Mutating a minibinder against a DinB-like domain-containing protein

The target is a DinB-like domain-containing protein from Isosphaeraceae.

Target sequence: MSPKDVLRSNLEVSRFIVDGYLADFSDGDLLVRPLPGMNHVAWQLGHLIGSERHFAELVHPGGSPPLPEGFAEAHAKEAAGVDDPSKFKTLAEYRSIWEQQRAATLAALDAAPEADLDKADPEKYPDYAPTISRILLLIGTHPVMHVGQFVAVRRVQGKPIIM

Starting binder: GFSSDDDFFDFLDFDGDGDMSAEEFMEMLEELKDEELNDDQAEFFKQYALLKIMYFASKGVSDEDLSNVNQLIMDVMAQYIRQLRNQ

Predicted structure:
């Protein structure tokens, strides 16, 4: 097993988990707030895609596809309170955008020199993920941290318990 | 390193009751990040760690604690990656 195999596996397993929790969501389910002030899943998906793009671009500048027009603004922290359905995408659209971004993320992993995976670069990388390997690990774990919020929507919508 | 896979599984408190607190899990991770893992142990840990993130997230553990758990998981995985590069 190579260092890159470990990083690739983390991305794949984390995606499988997230997809499993969203598999039976309708487009309407994406806009449900389980409690007042909690983020709805549509915003969270756009936030996760934007976050992955940001980190992938630190690793491999210019490798990620452009986001749809207005997408970054619609999923910014300032837009977390927006409920207007016209500002968000369908589940199928979020999955398609995320698949394209994930392909770029995997290409960034493939392009990274193995000798550079553990090199800290405080000028280039954030303190909480200071190396290429830590950035790629974070891309995998970050979406799984949101699953608890997906579970809250599942409970309110009467969906089967997966955990 | 661990002398057997059974010792590794016992260390992870793999009993199935799921009552380990986020703080207890972080203490375990602090100890684990100093250990060398074989490929099977590392593969099991990766899946186990993702399940623990989900578990703590579903229990409403604070964002700060969840982020700290995640950082320690990444420390263990980064050590394993470094181990592979040095072989």
């Amino acid at each position: 097993m190579s260092p890159k195999d470990v990083l690739r596996s983390n991305l794949e397993v984390s995606r499988f988990i997230v997809d499993g929790y969203l598999a039976d969501f309708s487009d309407g389910d994406l806009l449900v707030r389980p409690l007042p002030g909690m983020n709805h899943v549509a915003w969270q998906l756009g936030h996760l895609i934007g976050s992955e793009r940001h980190f992938a671009e630190l690793v491999h500048p210019g490798g990620s596809p452009p986001l749809p027009e207005g997408f970054a603004e619609a999923h910014a922290k300032e837009a977390a309170g927006v409920d207007d359905p016209s500002k968000f995408k369908t589940l199928a659209e979020y999955r398609s955008i995320w698949e394209q971004q994930r392909a770029a993320t995997l290409a960034a992993l493939d392009a990274a020199p193995e000798a550079d995976l553990d090199k800290a670069d405080p000028e280039k990388y954030p303190d909480y993920a200071p190396t290429i390997s830590r950035i790629l690990l974070l891309i995998g774990t970050h979406p799984v941290m949101h699953v608890g919020q997906f579970v809250a929507v599942r409970r309110v919508q009467g969906k089967p318990i997966i955990m | 390193g661990f002398s057997s896979d059974d010792d590794f599984f016992d260390f992870l408190d793999f009993d199935g009751d799921g009552d380990m607190s986020a703080e207890e899990f972080m203490e375990m991770l602090e100890e684990l990040k100093d250990e060398e893992l074989n490929d099977d142990q590392a593969e099991f840990f990766k899946q186990y760690a993702l399940l623990k993130i989900m578990y703590f997230a579903s229990k409403g553990v604070s964002d700060e604690d969840l982020s700290n758990v995640n950082q320690l998981i990444m420390d263990v995985m980064a050590q394993y990656i470094r181990q592979l590069r040095n072989q």

All structures and outcomes here are computational predictions, not measurements.

The first mutant, Y80→F, is a far poorer predicted binder than the starting design. Y80, in the binder's fourth helix, rests against the target's V6. Phenylalanine removes only the hydroxyl, yet the mutant has no reliable modelled pose, a result the old contact does not explain.

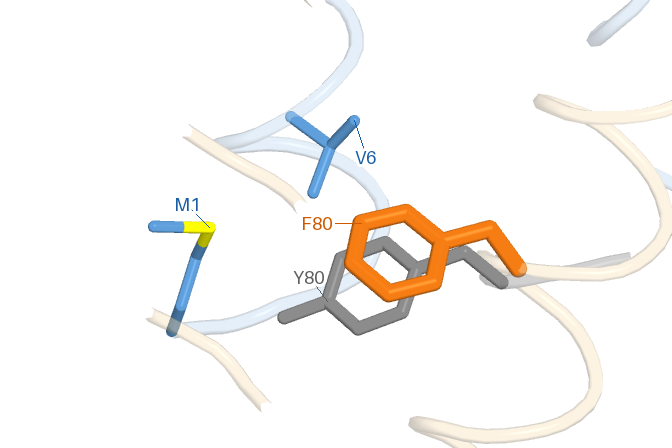
Y80→F on the parent's pose near target M1 and V6, with the old side chain gray, the new one orange and target residues blue. Dashes in these pictures mark polar contacts in a single prediction; the text follows the consensus of the predictions, so the two can differ.

I53→F, in the third helix, is predicted to stabilize the complex. Like isoleucine, the ring lies against the target's T141, V144 and M145, and it may cover this largely nonpolar patch more fully. A few contacts elsewhere lapse, including those of binder L66 and N70 with M145. This mutant becomes the parent, the design on which further mutations are made.

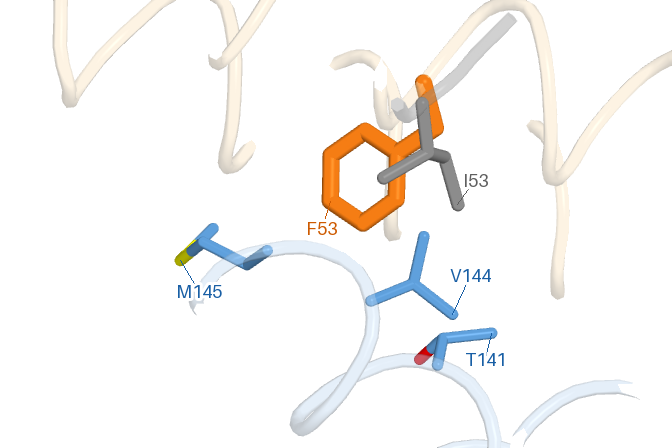
I53→F with target T141, V144 and M145.

L51→M/Y80→M gives a much poorer predicted binder. Neither side chain at position 51 touches the target steadily, while residue 80 leaves the target's V6 for M163 as the pose shifts. Binder K46 also loses its hydrogen bond to the target's S9. The mutations cannot be judged separately, and the parent stays.

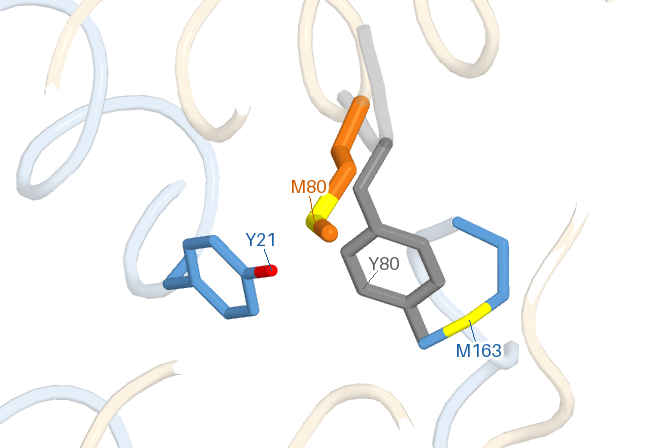
Y80→M with target Y21 and M163, the parent overlaid on the mutant's pose.

M74→W is predicted to destabilize the complex severely. The fourth-helix methionine nestles against the target's R134, L137 and L138, whereas the tryptophan mutant finds no dependable placement. A rigid double ring is probably too bulky for a space that suits a flexible chain.

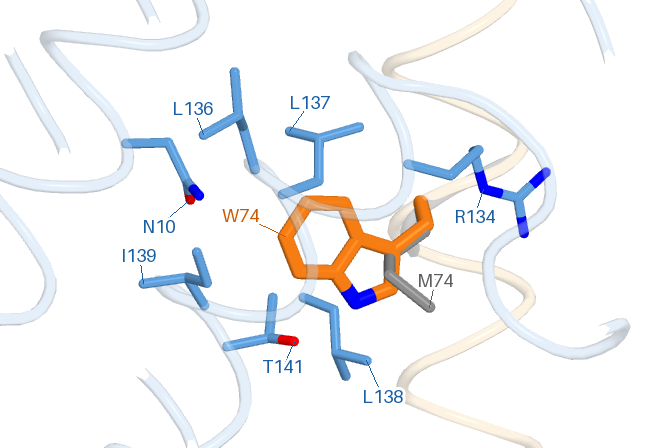
M74→W on the parent's pose, with target residues including R134, L137 and L138.

A78→T/Y80→F is a better predicted binder. A78 only grazes the target's R134 and L137, but threonine packs against R134 and hydrogen-bonds to it. F80 keeps the target's V6 and adds M1, and binder E43 gains a hydrogen bond to S9. Since Y80→F alone fared badly, T78 is a tempting explanation, but that earlier mutant also lacked F53, so the credit is uncertain. Both mutations carry forward.

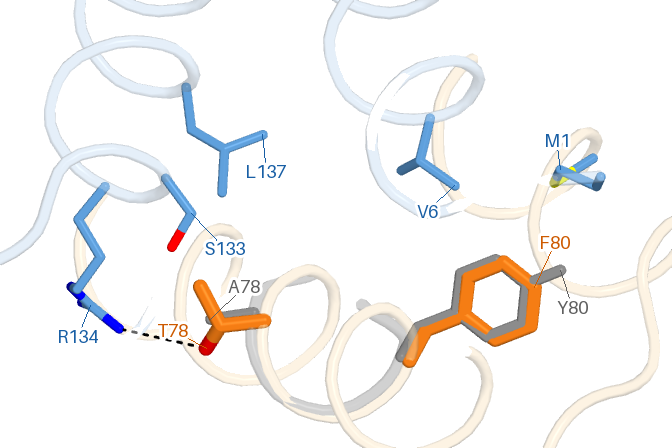
A78→T/Y80→F with target M1, V6, S133, R134 and L137.

With F53→N/D75→E, the binder is predicted to be far poorer. E75 preserves aspartate's salt bridge to the target's R134, but N53 has no steady contact, and the binder adopts a different pose. Withdrawing a large hydrophobic group from the target's T141, V144 and M145 is the likelier cause, though neither mutation is tested alone.

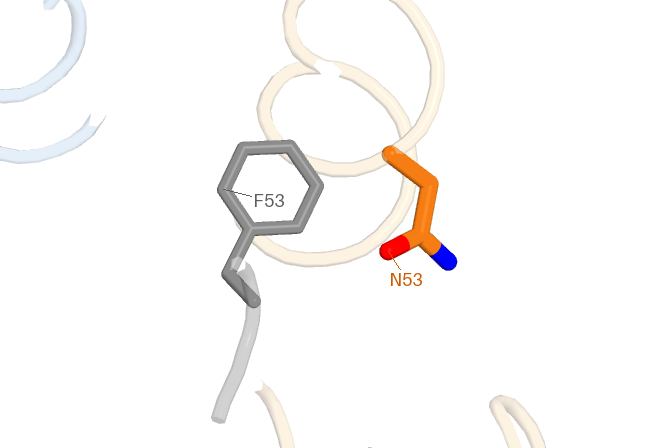
F53→N, the parent overlaid on the mutant's pose, with no target residue near enough to draw.

A49→S/M77→L is predicted to destabilize the complex greatly. In the parent, third-helix A49 makes no lasting target contact and fourth-helix M77 leans on the target's L137. The mutant cannot be placed with confidence. Serine favors helices less than alanine does, but the contacts do not reveal which change is responsible.

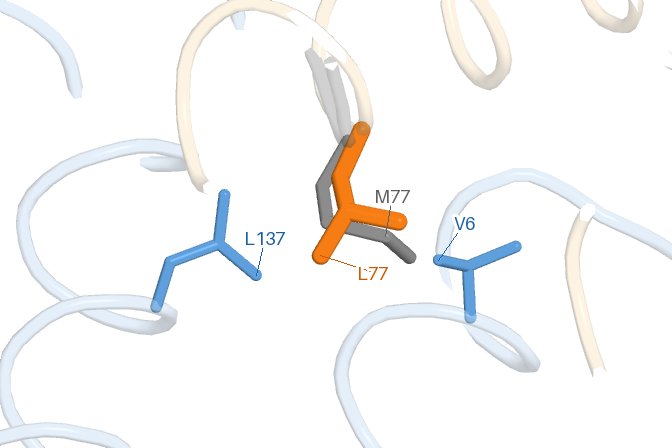
M77→L on the parent's pose, with target V6 and L137.

E43→R/L50→V, both in the third helix, makes a much poorer predicted binder. Arginine gives up glutamate's hydrogen bond to the target's S9 and lies against M1 instead. L50 reaches the target's V13 and T141, while the shorter valine merely brushes I17. Nearby, binder Q47 and L51 lose their packing too, suggesting that this helix sits less snugly.

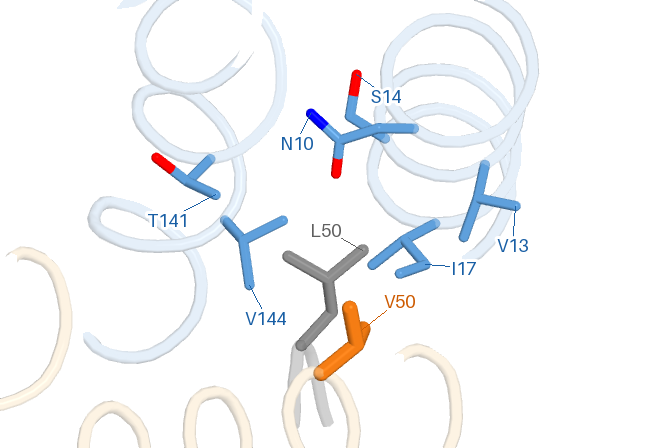
L50→V with target N10, V13, S14, I17, T141 and V144.

Q71→M/L84→F is also a far poorer predicted binder, with no trustworthy pose. In the fourth helix, Q71 hydrogen-bonds to the target's R134 and the backbone of Y128, bonds that a methionine side chain cannot replace. L84 fits against the target's M1 and P3, where a ring might be crowded. Either change could account for the loss.

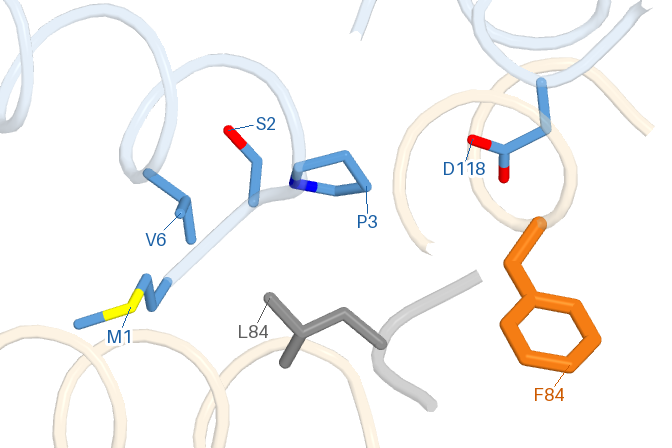
L84→F on the parent's pose, with target M1, S2, P3, V6 and D118.

M77→Y/T78→M is predicted to destabilize the complex sharply. Tyrosine retains the target's L137 and adds N10, while M78 spreads over D118, S133, R134 and L137. However, the hydrogen bond from position 78 to R134 disappears, as do those from binder E43 to S9 and from the Q71 backbone to R134. Touching more of the target apparently does not make up for lost polar pairing.

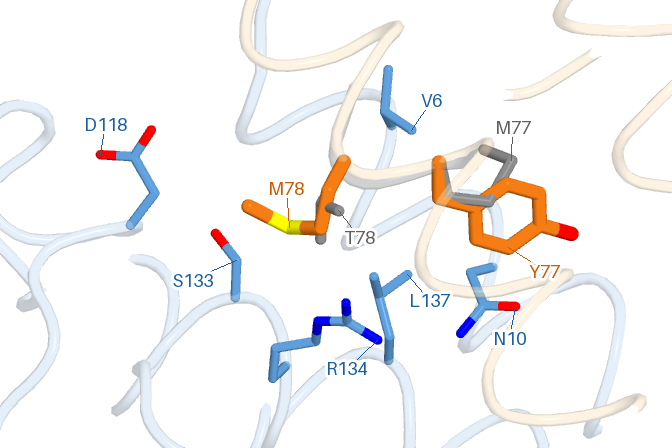
M77→Y/T78→M with target V6, N10, D118, S133, R134 and L137.

F53→H/M77→Y yields a far poorer predicted binder whose position on the target is unresolved. Histidine offers a smaller, more polar ring to the target's T141, V144 and M145, and tyrosine adds bulk beside L137. Both are plausible liabilities, but Y77 has only appeared alongside another mutation, so its own effect is unknown.

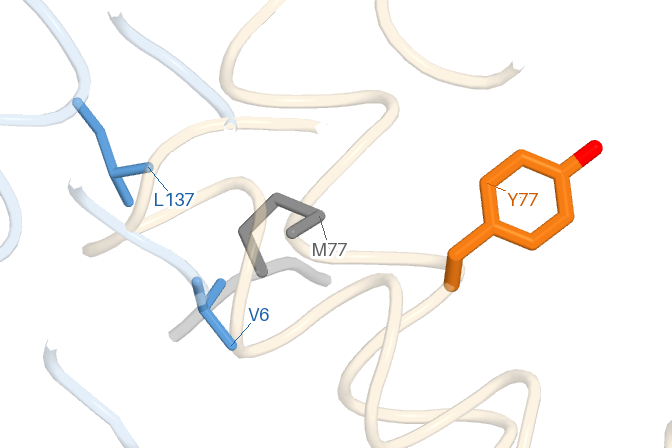
M77→Y on the parent's pose, with target V6 and L137.

L50→D alone is predicted to destabilize the complex heavily, leaving no convincing pose. Leucine sits against the target's V13 and T141, and an aspartate there would probably bury a charge without a partner. Together with the valine mutant, this suggests that position 50 needs both hydrophobicity and reach.

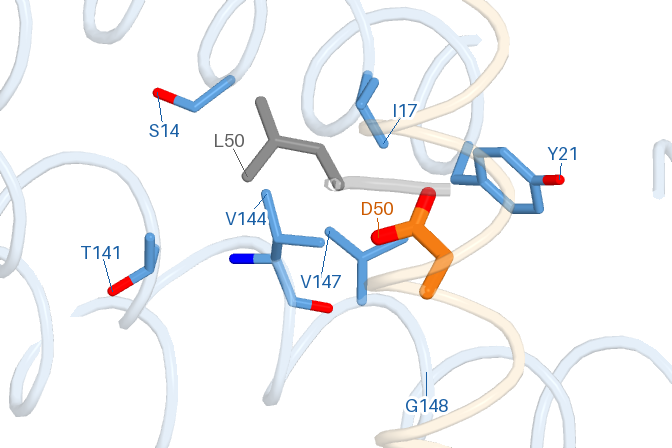
L50→D on the parent's pose, with target residues including S14, I17, T141 and V144.

K46→I/M77→L is predicted to stabilize the complex. Third-helix K46 hydrogen-bonds to the target's S9 and touches N10; isoleucine drops that bond and packs against S9 and V13. L77 holds on to the target's L137 and adds V6, and binder D39 gains a hydrogen bond to the backbone of M1. Better nonpolar packing may explain the gain. M77→L fared badly beside S49, so its companion mutation evidently matters. This mutant is the new parent.

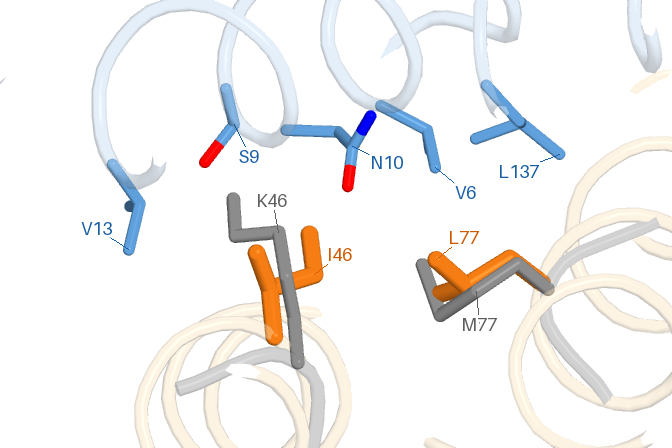
K46→I/M77→L with target V6, S9, N10, V13 and L137.

N38→T leaves predicted binding about the same. The position lies in a binder loop, and neither side chain engages the target steadily, which fits a neutral result. The parent keeps N38.

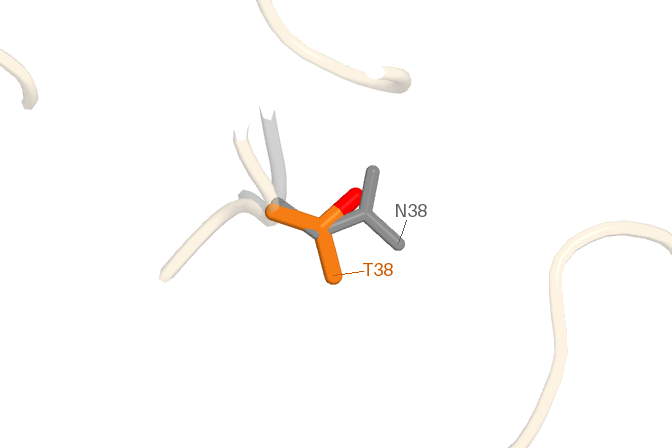
N38→T, with no target residue near enough to draw.

M54→A/V69→A has little effect on the predicted stability of the complex. Third-helix M54 packs against the target's Y21, V144, V147 and M163, whereas alanine only skims that area. Position 69 makes no steady contact either way. A new backbone hydrogen bond between binder A57 and target G148 may offset the lost packing. Neither mutation is kept, but a well-connected side chain can evidently be replaceable.

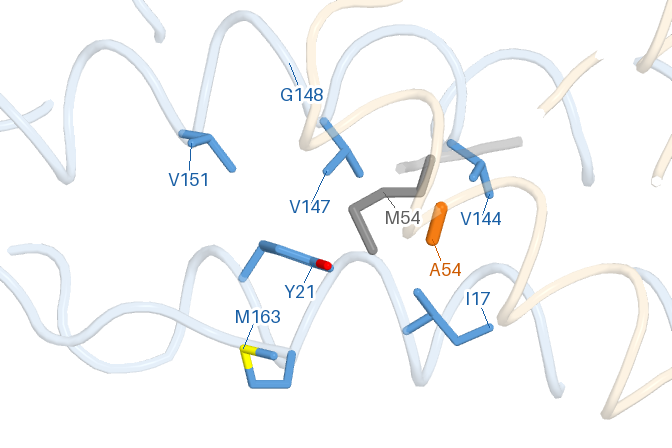
M54→A with target I17, Y21, V144, V147, G148, V151 and M163.

I46→V/A57→I is a much poorer predicted binder. Valine touches the target's S9 and N10 but no longer V13, and the enlarged residue 57 moves from M145 to V144. Binder L50 and F53 both lose contact with T141, so the changes may together unseat the third helix.

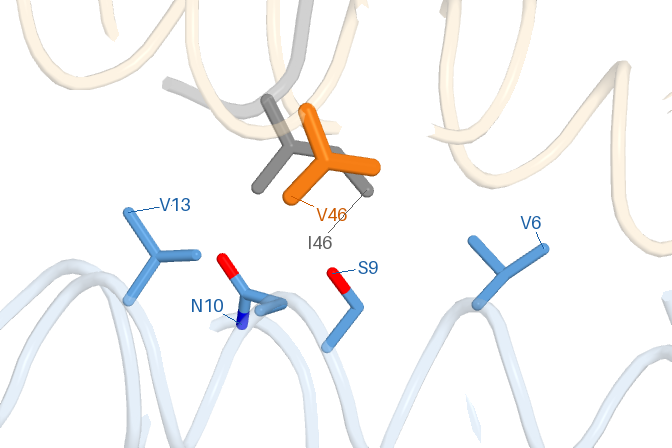
I46→V with target V6, S9, N10 and V13.

The best design is therefore the parent carrying K46→I/I53→F/M77→L/A78→T/Y80→F. It is a far better predicted binder than the starting design, and its interface is modelled with confidence.

Final binder: GFSSDDDFFDFLDFDGDGDMSAEEFMEMLEELKDEELNDDQAEFFIQYALLKFMYFASKGVSDEDLSNVNQLIMDVLTQFIRQLRNQ

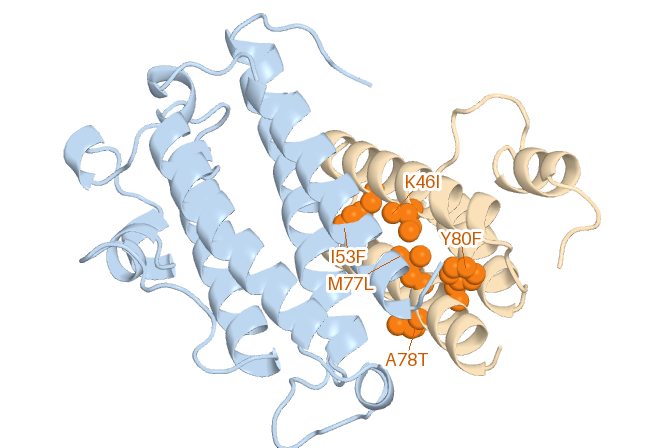
The final complex, with the target pale blue, the binder pale orange and side chains that differ from the start as orange spheres.

Against this target, the predictions favor two binder helices with well-fitted hydrophobic side chains. In the third helix, these are an aromatic ring at 53 over the target's T141, V144 and M145, leucine at 50 against V13 and T141, and, less certainly, isoleucine at 46 beside V13. Position 54 appears more forgiving. In the fourth helix, flexible M74 meets the target's L137 and L138, while L77, F80, I81 and L84 cover its N-terminal region around M1, P3 and V6. The value of L77 and F80 depends on the surrounding sequence.

The favored design also supplies polar partners: binder Q71, D75 and T78 for the target's R134, E43 for S9, N70 for T141 and R85 for D118, though none is tested in isolation. The clearest things to avoid are a charge at 50 and a bulky ring at 74. On the weaker evidence of paired mutations, the predictions also disfavor polar residues at 53, a shorter side chain at 50, and trading the hydrogen bonds at 71 or 78 for hydrophobic bulk.